# Substitutions in a nanobody directed at a DAGKc domain protein

The target is a DAGKc domain-containing protein from a Bacteroidales bacterium, and the sequence used here may be a single domain of it.

Target sequence: MEKPGTFPEWCAIFNPNAGNCKGSKDRDRISDVLGRNGIRFTSLTTTGRGQAKEFTREILAKGYRKIISIGGDGTLHEIINGVFTQDHCLPKEVTIGLVPVGTGNDWGRMFGIPLVYEGAAGVIREGKKLIQ

The binder is a nanobody (VHH) of 118 residues, with both chains numbered sequentially rather than by an antibody scheme.

Starting nanobody: QVQLVESGGGLVQAGGSLRLSCAASRSIISNYTVGWYRQAPGKQRELVADILLSGGALYADSVKGRFTIARDNAKNTAYLQMNSLKPEDTAVYYCNAHKYRNPSDQLWGQGTQVTVSS

Here is the predicted structure of the unmutated complex.
Amino acid sequence: MEKPGTFPEWCAIFNPNAGNCKGSKDRDRISDVLGRNGIRFTSLTTTGRGQAKEFTREILAKGYRKIISIGGDGTLHEIINGVFTQDHCLPKEVTIGLVPVGTGNDWGRMFGIPLVYEGAAGVIREGKKLIQ
Amino acid sequence: QVQLVESGGGLVQAGGSLRLSCAASRSIISNYTVGWYRQAPGKQRELVADILLSGGALYADSVKGRFTIARDNAKNTAYLQMNSLKPEDTAVYYCNAHKYRNPSDQLWGQGTQVTVSS
């Protein structure tokens, strides 16, 4: 009989090198914003290409179904690839939230980086999904 | 049959440190996700920390910055270093190991008591 265990609802996969290391510089700020929005999470930090895919496969095997991508398009792409290359759950069972970090974010340039993070946390809190 | 044996529990004053060990009876730990759960009386068993095959470490919010999980594949042993212990950390600590792709094949230790006095 499998023993029940509890863990935070979300697992964040964090790329500290995203956006010329803006991810590393803003890590504590992002964590604070997510926490203030009631988002409980554990985190994994990538150190190289391909790790976000591998982490995604591992945490889905552990039973996570809600993942936060903290990084740029490459991080998100690896997470999606991880979802579609495992057999512990159907891709439609997985929720991915986004916290974009990078130079390609026109919204962040207009309103400033902290406002982008507040917007992303609000989307996650309200259950809006970028990808199924 | 493979067994996980925890050691290193005991009584410690608040602010102190303990290091828990989880030894496997066979050379399996390098192929498993290994973690620590704890259960206080009347509470649900909760995740404390996991170390993944890829080396990623997950921590519960309540222990982040105080506890460190590590794996020594040569010794077939996983460790949980617990620093800045609080009375709230009092629980039976269980080692858990499972395969990456089939969590229903989990291995559990018998548990080791950690008691933190004020």

The site on the target includes a strand running from Phe41 to Thr45, a helical face carrying Phe55, Glu58, Ala61 and Lys62, and the N-terminal loop around Thr6. The nanobody meets the strand and helix mainly through CDR2, the helix and target His88 through CDR3, and the N-terminal loop through its framework.

All structures and outcomes here are computed, and no experiment supports them. Each trial is compared with the baseline, the best design up to that point.

## Trial 1: Asp50 to glutamate, Gly56 to phenylalanine

CDR2 receives glutamate in place of Asp50 and phenylalanine in place of Gly56. The aspartate forms a salt bridge with target Lys62, while the glycine only grazes target Leu44 and Phe55.

The variant underperforms badly in silico and has no reliable docking. Glutamate keeps the charge, so the trouble may be its extra reach, or a ring forced into a position that had no side chain.

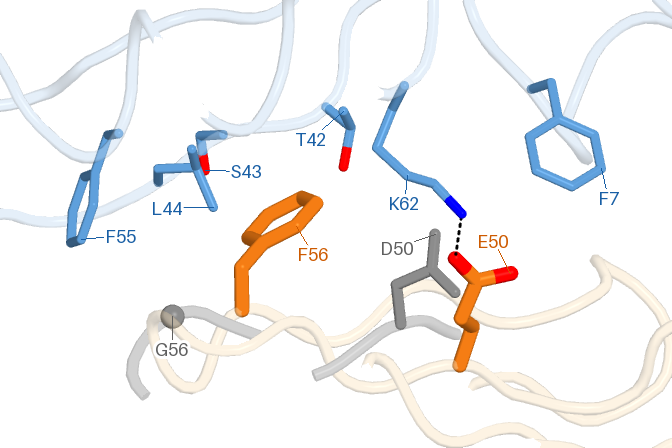
Glu50 and Phe56 near target Leu44, Phe55 and Lys62, with old side chains gray, new ones orange and target residues blue. In every panel, a dashed line is a polar contact in that particular model; the text counts only contacts that most of the models share.

## Trial 2: Leu52 to glycine, Gly56 to valine

Here the binder has glycine in place of Leu52, which rests against target Leu44 and Glu58, and valine in place of Gly56, at the edge of target Leu44 and Phe55.

Predicted affinity decreases sharply, leaving the pose uncertain. Removing the leucine probably empties a hydrophobic contact, and branched valine may not adopt the backbone angles open to glycine.

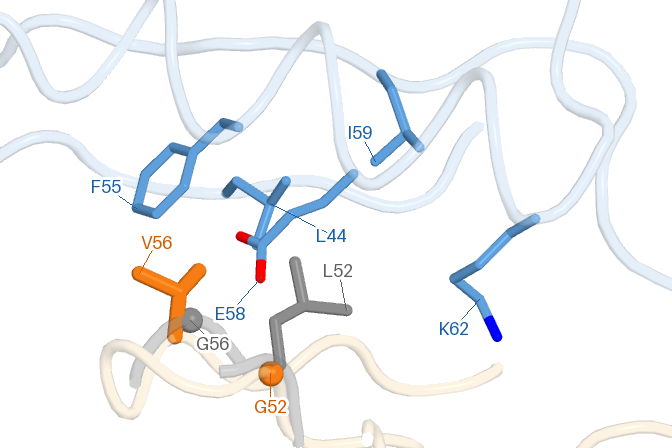
Gly52 and Val56 overlaid on the baseline pose, beside target Leu44, Phe55 and Glu58.

## Trial 3: Leu58 to tryptophan, Tyr59 to lysine

This trial puts tryptophan in place of binder Leu58 and lysine in place of Tyr59. The leucine lies across target Thr42 and Leu44, and the tyrosine just brushes Thr42.

The pair underperforms by a wide margin in silico, with no dependable complex. An indole may be too large to sit against the target strand, though the new charge next door could also contribute.

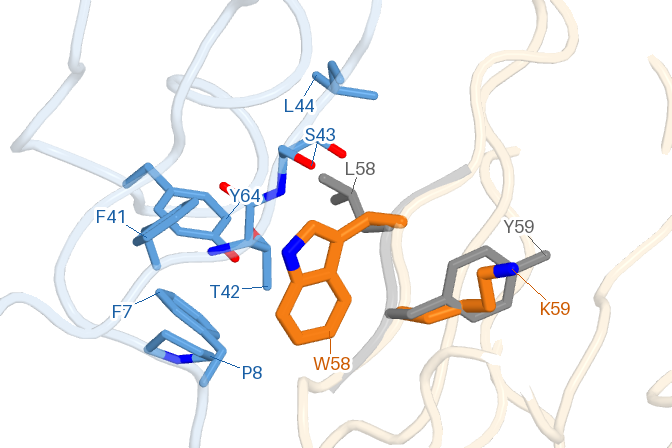
Trp58 and Lys59 overlaid on the baseline pose, near target Thr42, Ser43 and Leu44.

## Trial 4: Leu52 to isoleucine, Leu58 to phenylalanine

The binder takes isoleucine in place of Leu52 and phenylalanine in place of Leu58. Both leucines touch target Leu44, the first also reaching Glu58 and the second Thr42.

A large decrease in predicted affinity follows, and the binder finds no convincing placement. Both replacements are hydrophobic, which suggests that shape matters around target Leu44 as well as polarity.

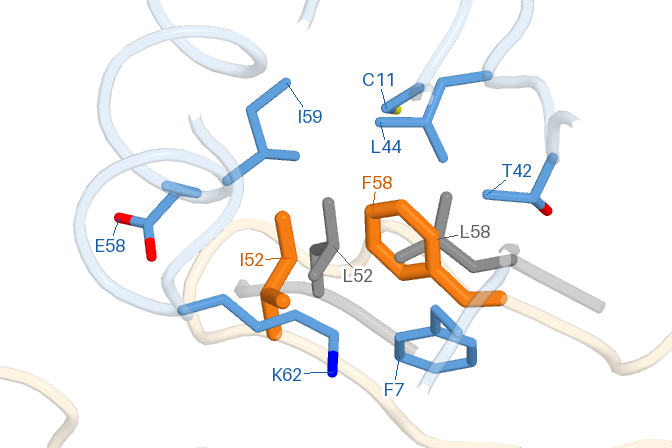
Ile52 and Phe58 with target Thr42, Leu44 and Glu58.

## Trial 5: Ser54 to arginine, Leu58 to asparagine

The substitutions are arginine in place of binder Ser54 and asparagine in place of Leu58. The serine touches target Phe55 and hydrogen-bonds to Glu58 through both backbone and side chain. The leucine covers target Thr42 and Leu44.

In silico this design falls far below the baseline, and its docking is unresolved. Arginine could in principle pair with target Glu58, but it is probably too long to replace the serine's close bond. Asparagine also brings a polar amide to a largely nonpolar contact.

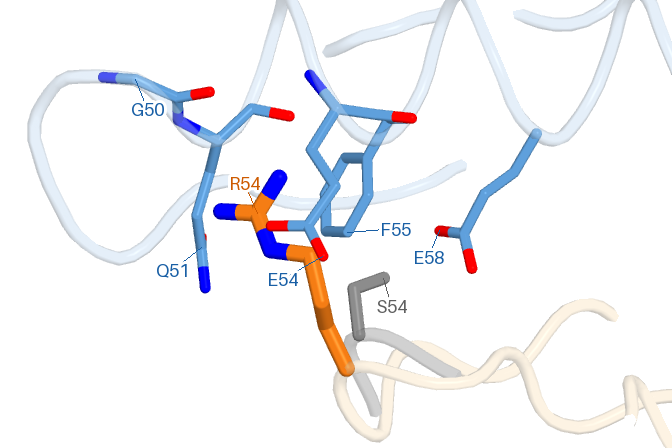
Arg54 overlaid on the baseline pose, near target Glu54, Phe55 and Glu58.

## Trial 6: Ser54 to threonine, Tyr100 to glutamine

With threonine in place of Ser54 and glutamine in place of Tyr100, both changes fall on binder residues that meet target Glu58. The serine hydrogen-bonds to it, and the CDR3 tyrosine leans against it.

Predicted affinity plainly decreases. Thr54 keeps the hydrogen bonds, Gln100 touches target Glu58 and Ala61, and binder Thr33, Leu52 and His98 gain contacts with target Lys62. However, framework Arg45 and Leu47 lose their backbone bonds to target Thr6, and binder Tyr37 leaves target Gly5. The gains at the helix seem not to repay the losses at the N-terminal loop.

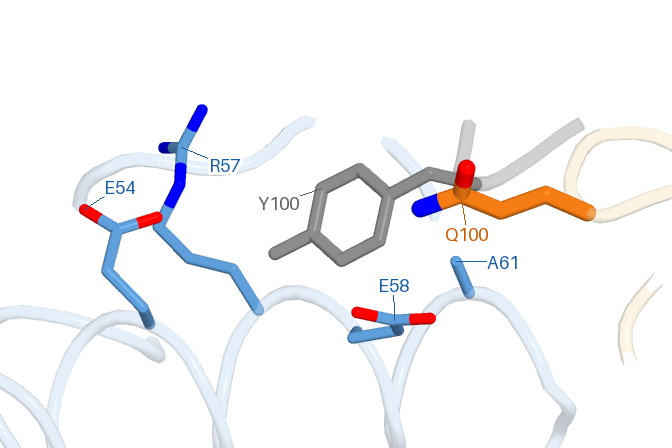
Gln100 beside target Glu58 and Ala61.

## Trial 7: Leu58 to valine, Tyr100 to alanine

The binder carries valine in place of Leu58, which contacts target Thr42 and Leu44, and alanine in place of Tyr100, which contacts target Glu58.

This variant outperforms the baseline by a large margin in silico, and both substitutions are carried forward. Val58 keeps the leucine's partners, while Ala100 only skims target Ala61. Binder Tyr37 gains a hydrogen bond to target Lys62, and Arg101 no longer rests on target His88. Smaller side chains may let the nanobody settle more comfortably, but neither substitution can be credited alone.

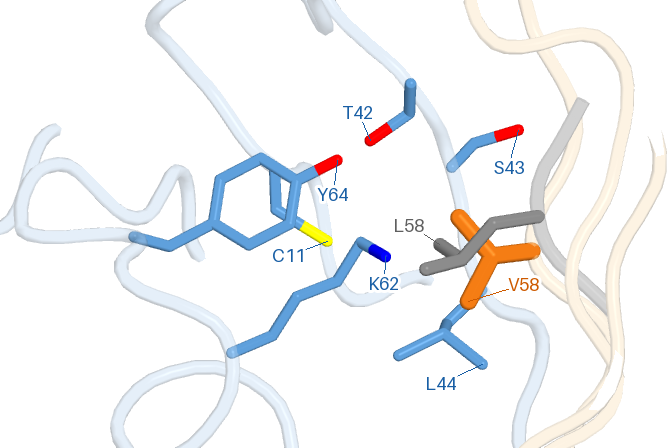
Val58 against target Thr42, Ser43 and Leu44.

## Trial 8: Gly56 to leucine, Ala57 to glutamate

CDR2 now gets leucine in place of Gly56 and glutamate in place of Ala57. The glycine sits lightly by target Leu44 and Phe55, the alanine by target Ser43 through Thr45.

Predicted affinity drops steeply, and no trustworthy pose emerges. Every variant so far with a side chain at binder position 56 has fared this way, hinting that the loop needs glycine's size or flexibility. The glutamate may add a cost of its own.

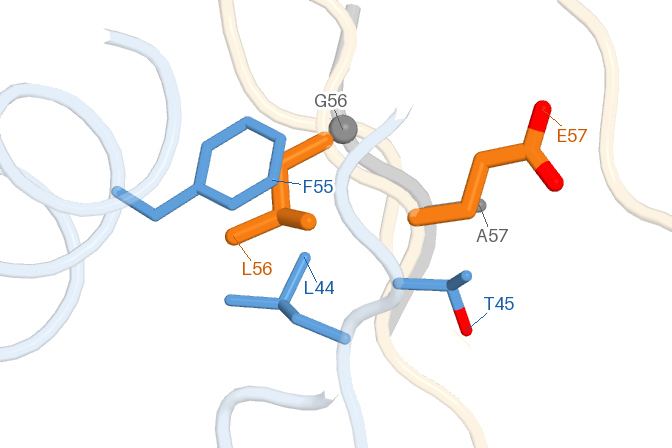
Leu56 and Glu57 overlaid on the baseline pose, by target Leu44, Thr45 and Phe55.

## Trial 9: Ser54 to asparagine, Pro103 to alanine

This trial uses asparagine in place of binder Ser54, the hydrogen-bond partner of target Glu58, and alanine in place of Pro103, which has no persistent target contact in the current baseline.

The design strongly underperforms in silico and cannot be placed with confidence. An amide may not reproduce the hydroxyl's geometry, and losing the proline could loosen CDR3.

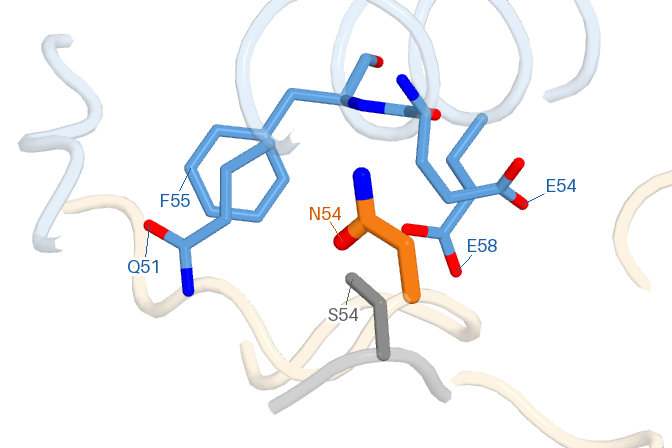
Asn54 overlaid on the baseline pose, near target Phe55 and Glu58.

## Trial 10: Asp50 to asparagine, Leu53 to isoleucine

The binder has asparagine in place of Asp50 and isoleucine in place of Leu53. The aspartate pairs with target Lys62, and the leucine's backbone bonds to target Glu58.

The result is a large decrease in predicted affinity, without a settled pose. Asparagine keeps the aspartate's size but cannot form a salt bridge. That makes it the likelier cause, since isoleucine still offers the same backbone group.

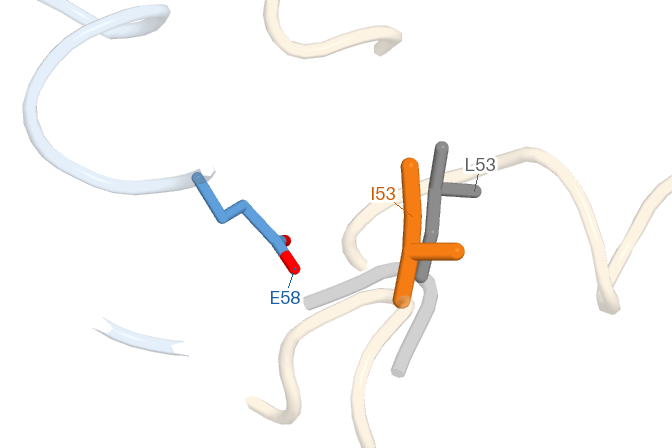
Ile53 next to target Glu58.

## Trial 11: Leu53 to arginine, Gly56 to phenylalanine

Here CDR2 carries arginine in place of Leu53, whose backbone bonds to target Glu58, and phenylalanine in place of Gly56, which lies close to target Leu44 and Phe55.

It underperforms heavily in silico, with its docking left undefined. Phe56 also accompanied the loss in trial 1, so it is the natural suspect, and the arginine's own effect remains unknown.

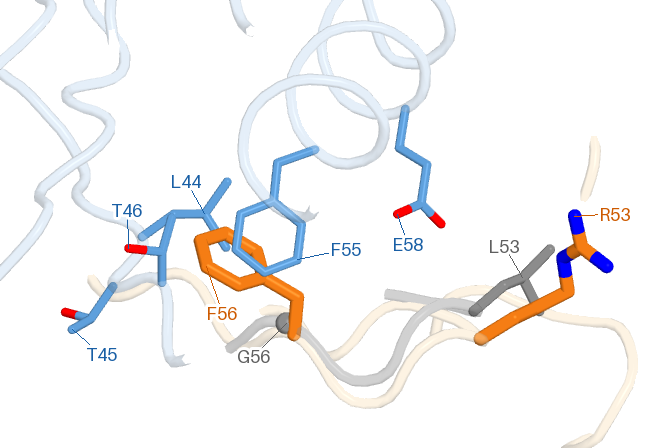
Arg53 and Phe56 overlaid on the baseline pose, near target Leu44, Phe55 and Glu58.

## Trial 12: Ser54 to tyrosine, Gln106 to methionine

The binder takes tyrosine in place of Ser54, which bonds to target Glu58, and methionine in place of Gln106, a CDR3 residue in glancing contact with target Pro4.

Predicted affinity falls a long way, and no credible complex forms. Tyrosine has a hydroxyl but holds it far from the backbone, probably beyond where target Glu58 can use it. The methionine's share cannot be separated.

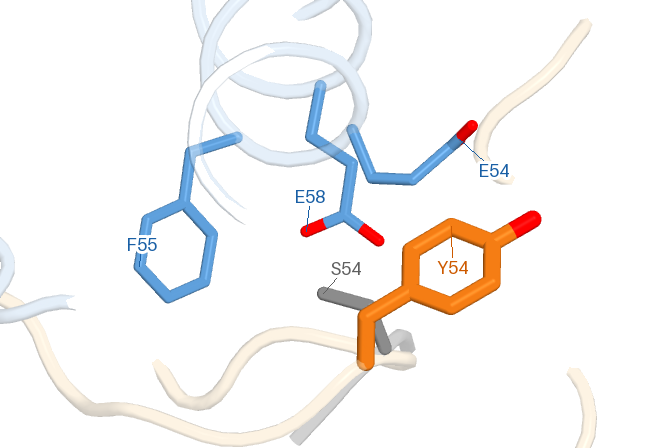
Tyr54 with target Glu54, Phe55 and Glu58.

## Trial 13: Leu53 to isoleucine, His98 to phenylalanine

This trial pairs isoleucine in place of binder Leu53 with phenylalanine in place of His98. The leucine bonds to target Glu58 through its backbone, and the CDR3 histidine makes only marginal contact with target Lys62.

Predicted affinity clearly increases, and both substitutions join the baseline. Ile53 keeps the backbone bond, while Phe98 lies against target Ala61 and Lys62. A nonpolar ring plausibly suits the alanine methyl and the lysine's aliphatic stem, although its effect is not isolated. That Ile53 is tolerated here also points toward Asn50 as the problem in trial 10.

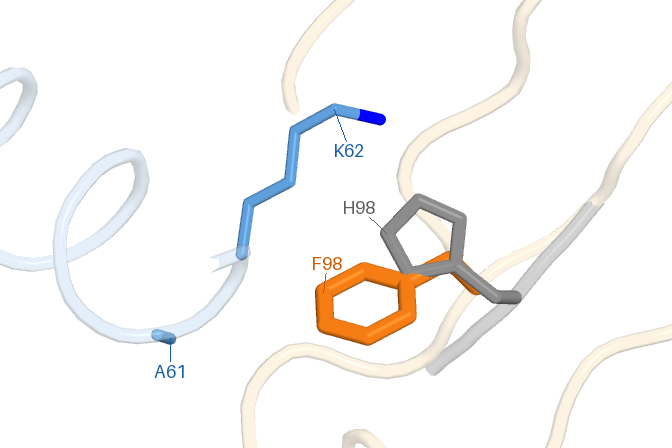
Phe98 against target Ala61 and Lys62.

## Trial 14: Ala57 to leucine, Lys99 to arginine

The substitutions are leucine in place of binder Ala57, which skims target Ser43 through Thr45, and arginine in place of Lys99, which has no lasting target contact.

Predicted affinity is essentially unchanged, so the baseline stays. Leu57 touches the strand as lightly as alanine does, Arg99 finds no steady partner, and binder Trp108 picks up target Gly5. Position 57 appears to tolerate some bulk without profiting from it.

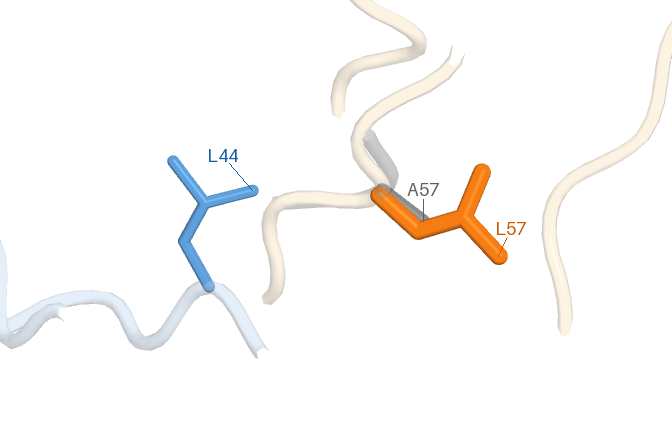
Leu57 near target Leu44.

## Trial 15: Asn31 to threonine, Ser104 to isoleucine

CDR1 receives threonine in place of Asn31, and CDR3 isoleucine in place of Ser104. Neither original residue contacts the target consistently.

The variant greatly underperforms in silico. The new residues make no steady contact either, so the contacts do not explain the loss. An indirect effect on loop conformation is possible.

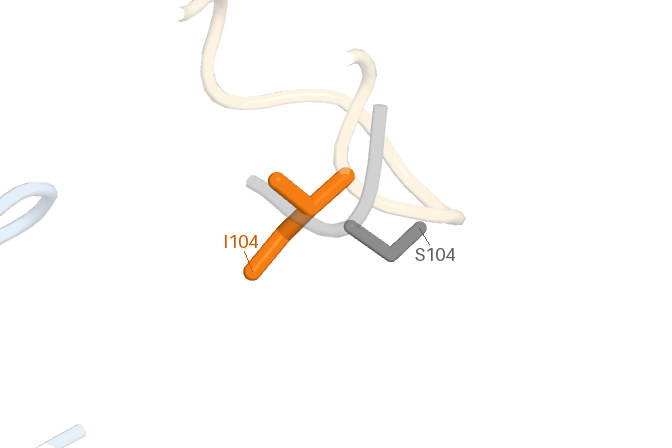
Ile104, with the baseline binder overlaid on the new pose and no target residue close enough to draw.

## Trial 16: Ile29 to methionine, Thr33 to isoleucine

Both changes are in CDR1, with methionine in place of Ile29 and isoleucine in place of Thr33. Ile29 has no stable target contact, and Thr33 grazes target Glu58.

In silico the variant is about level with the baseline and is not adopted. Met29 gains no steady contact, Ile33 brushes target Glu58 and Lys62, and binder Arg45 loses a salt bridge to target Glu2. These contacts are probably too peripheral to matter much.

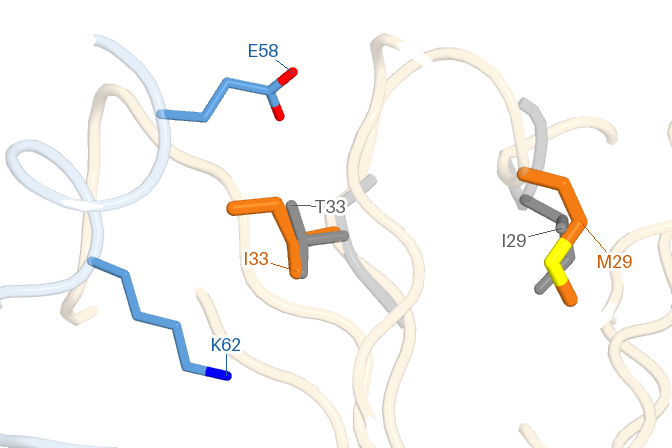
Met29 and Ile33, shown with target Glu58 and Lys62.

## Trial 17: Asp50 to arginine, Val58 to alanine

The binder gets arginine in place of Asp50, the salt-bridge partner of target Lys62, and alanine in place of Val58, which sits on target Thr42 and Leu44.

Predicted affinity decreases greatly, and the docking becomes unreliable. Arginine would put a positive charge opposite the target lysine, and alanine may be too short to cover the strand.

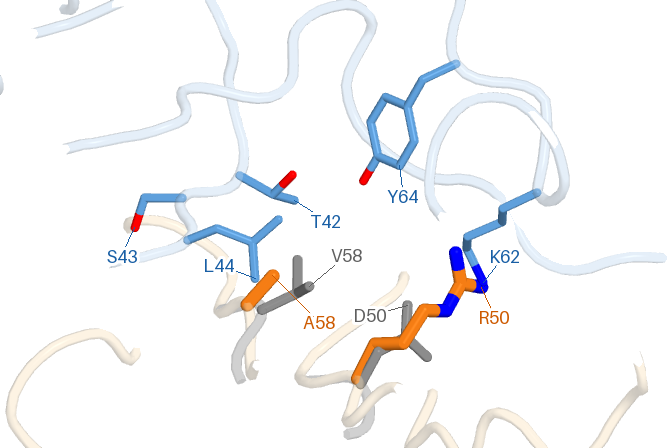
Arg50 and Ala58 overlaid on the baseline pose, near target Thr42, Leu44 and Lys62.

## The resulting design

The best design comes from trial 13 and differs from the start by Ile53, Val58, Phe98 and Ala100. It far outperforms the starting nanobody in silico, and its interface is predicted with confidence.

Final nanobody: QVQLVESGGGLVQAGGSLRLSCAASRSIISNYTVGWYRQAPGKQRELVADILISGGAVYADSVKGRFTIARDNAKNTAYLQMNSLKPEDTAVYYCNAFKARNPSDQLWGQGTQVTVSS

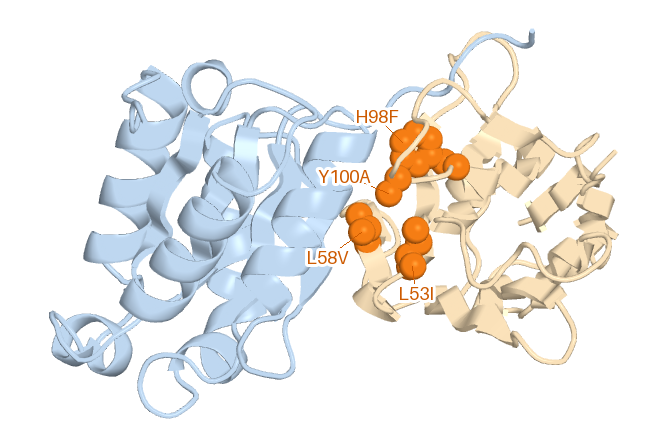
The final complex, with the target pale blue, the binder pale orange and the side chains that differ from the start as orange spheres.

## What this target wants from a binder

Because substitutions came in pairs, the preferences at individual positions are inferences. At the target helix, the predictions favor a short acid at binder position 50 to pair with Lys62, helped by a hydrogen bond from binder Tyr37. Target Glu58 is held by the backbone of binder positions 53 and 54 and by the small hydroxyl side chain of Ser54. In CDR3, the favored combination is a nonpolar ring at 98, over target Ala61 and Lys62, with a small residue at 100.

At the target strand, the predictions favor modest aliphatic side chains around Leu44, namely leucine at binder position 52 and valine at 58, with glycine kept at 56. Binder Tyr59 adds a backbone bond to target Ser43. The framework's backbone bonds from Arg45 and Leu47 to target Thr6 also look worth preserving.

The predictions disfavor lengthening, neutralizing or reversing the charged side chain at binder position 50, placing larger residues at 54 or 56, and making 58 aromatic, polar or as small as alanine. Even loop residues with no steady target contact cannot be assumed free to change.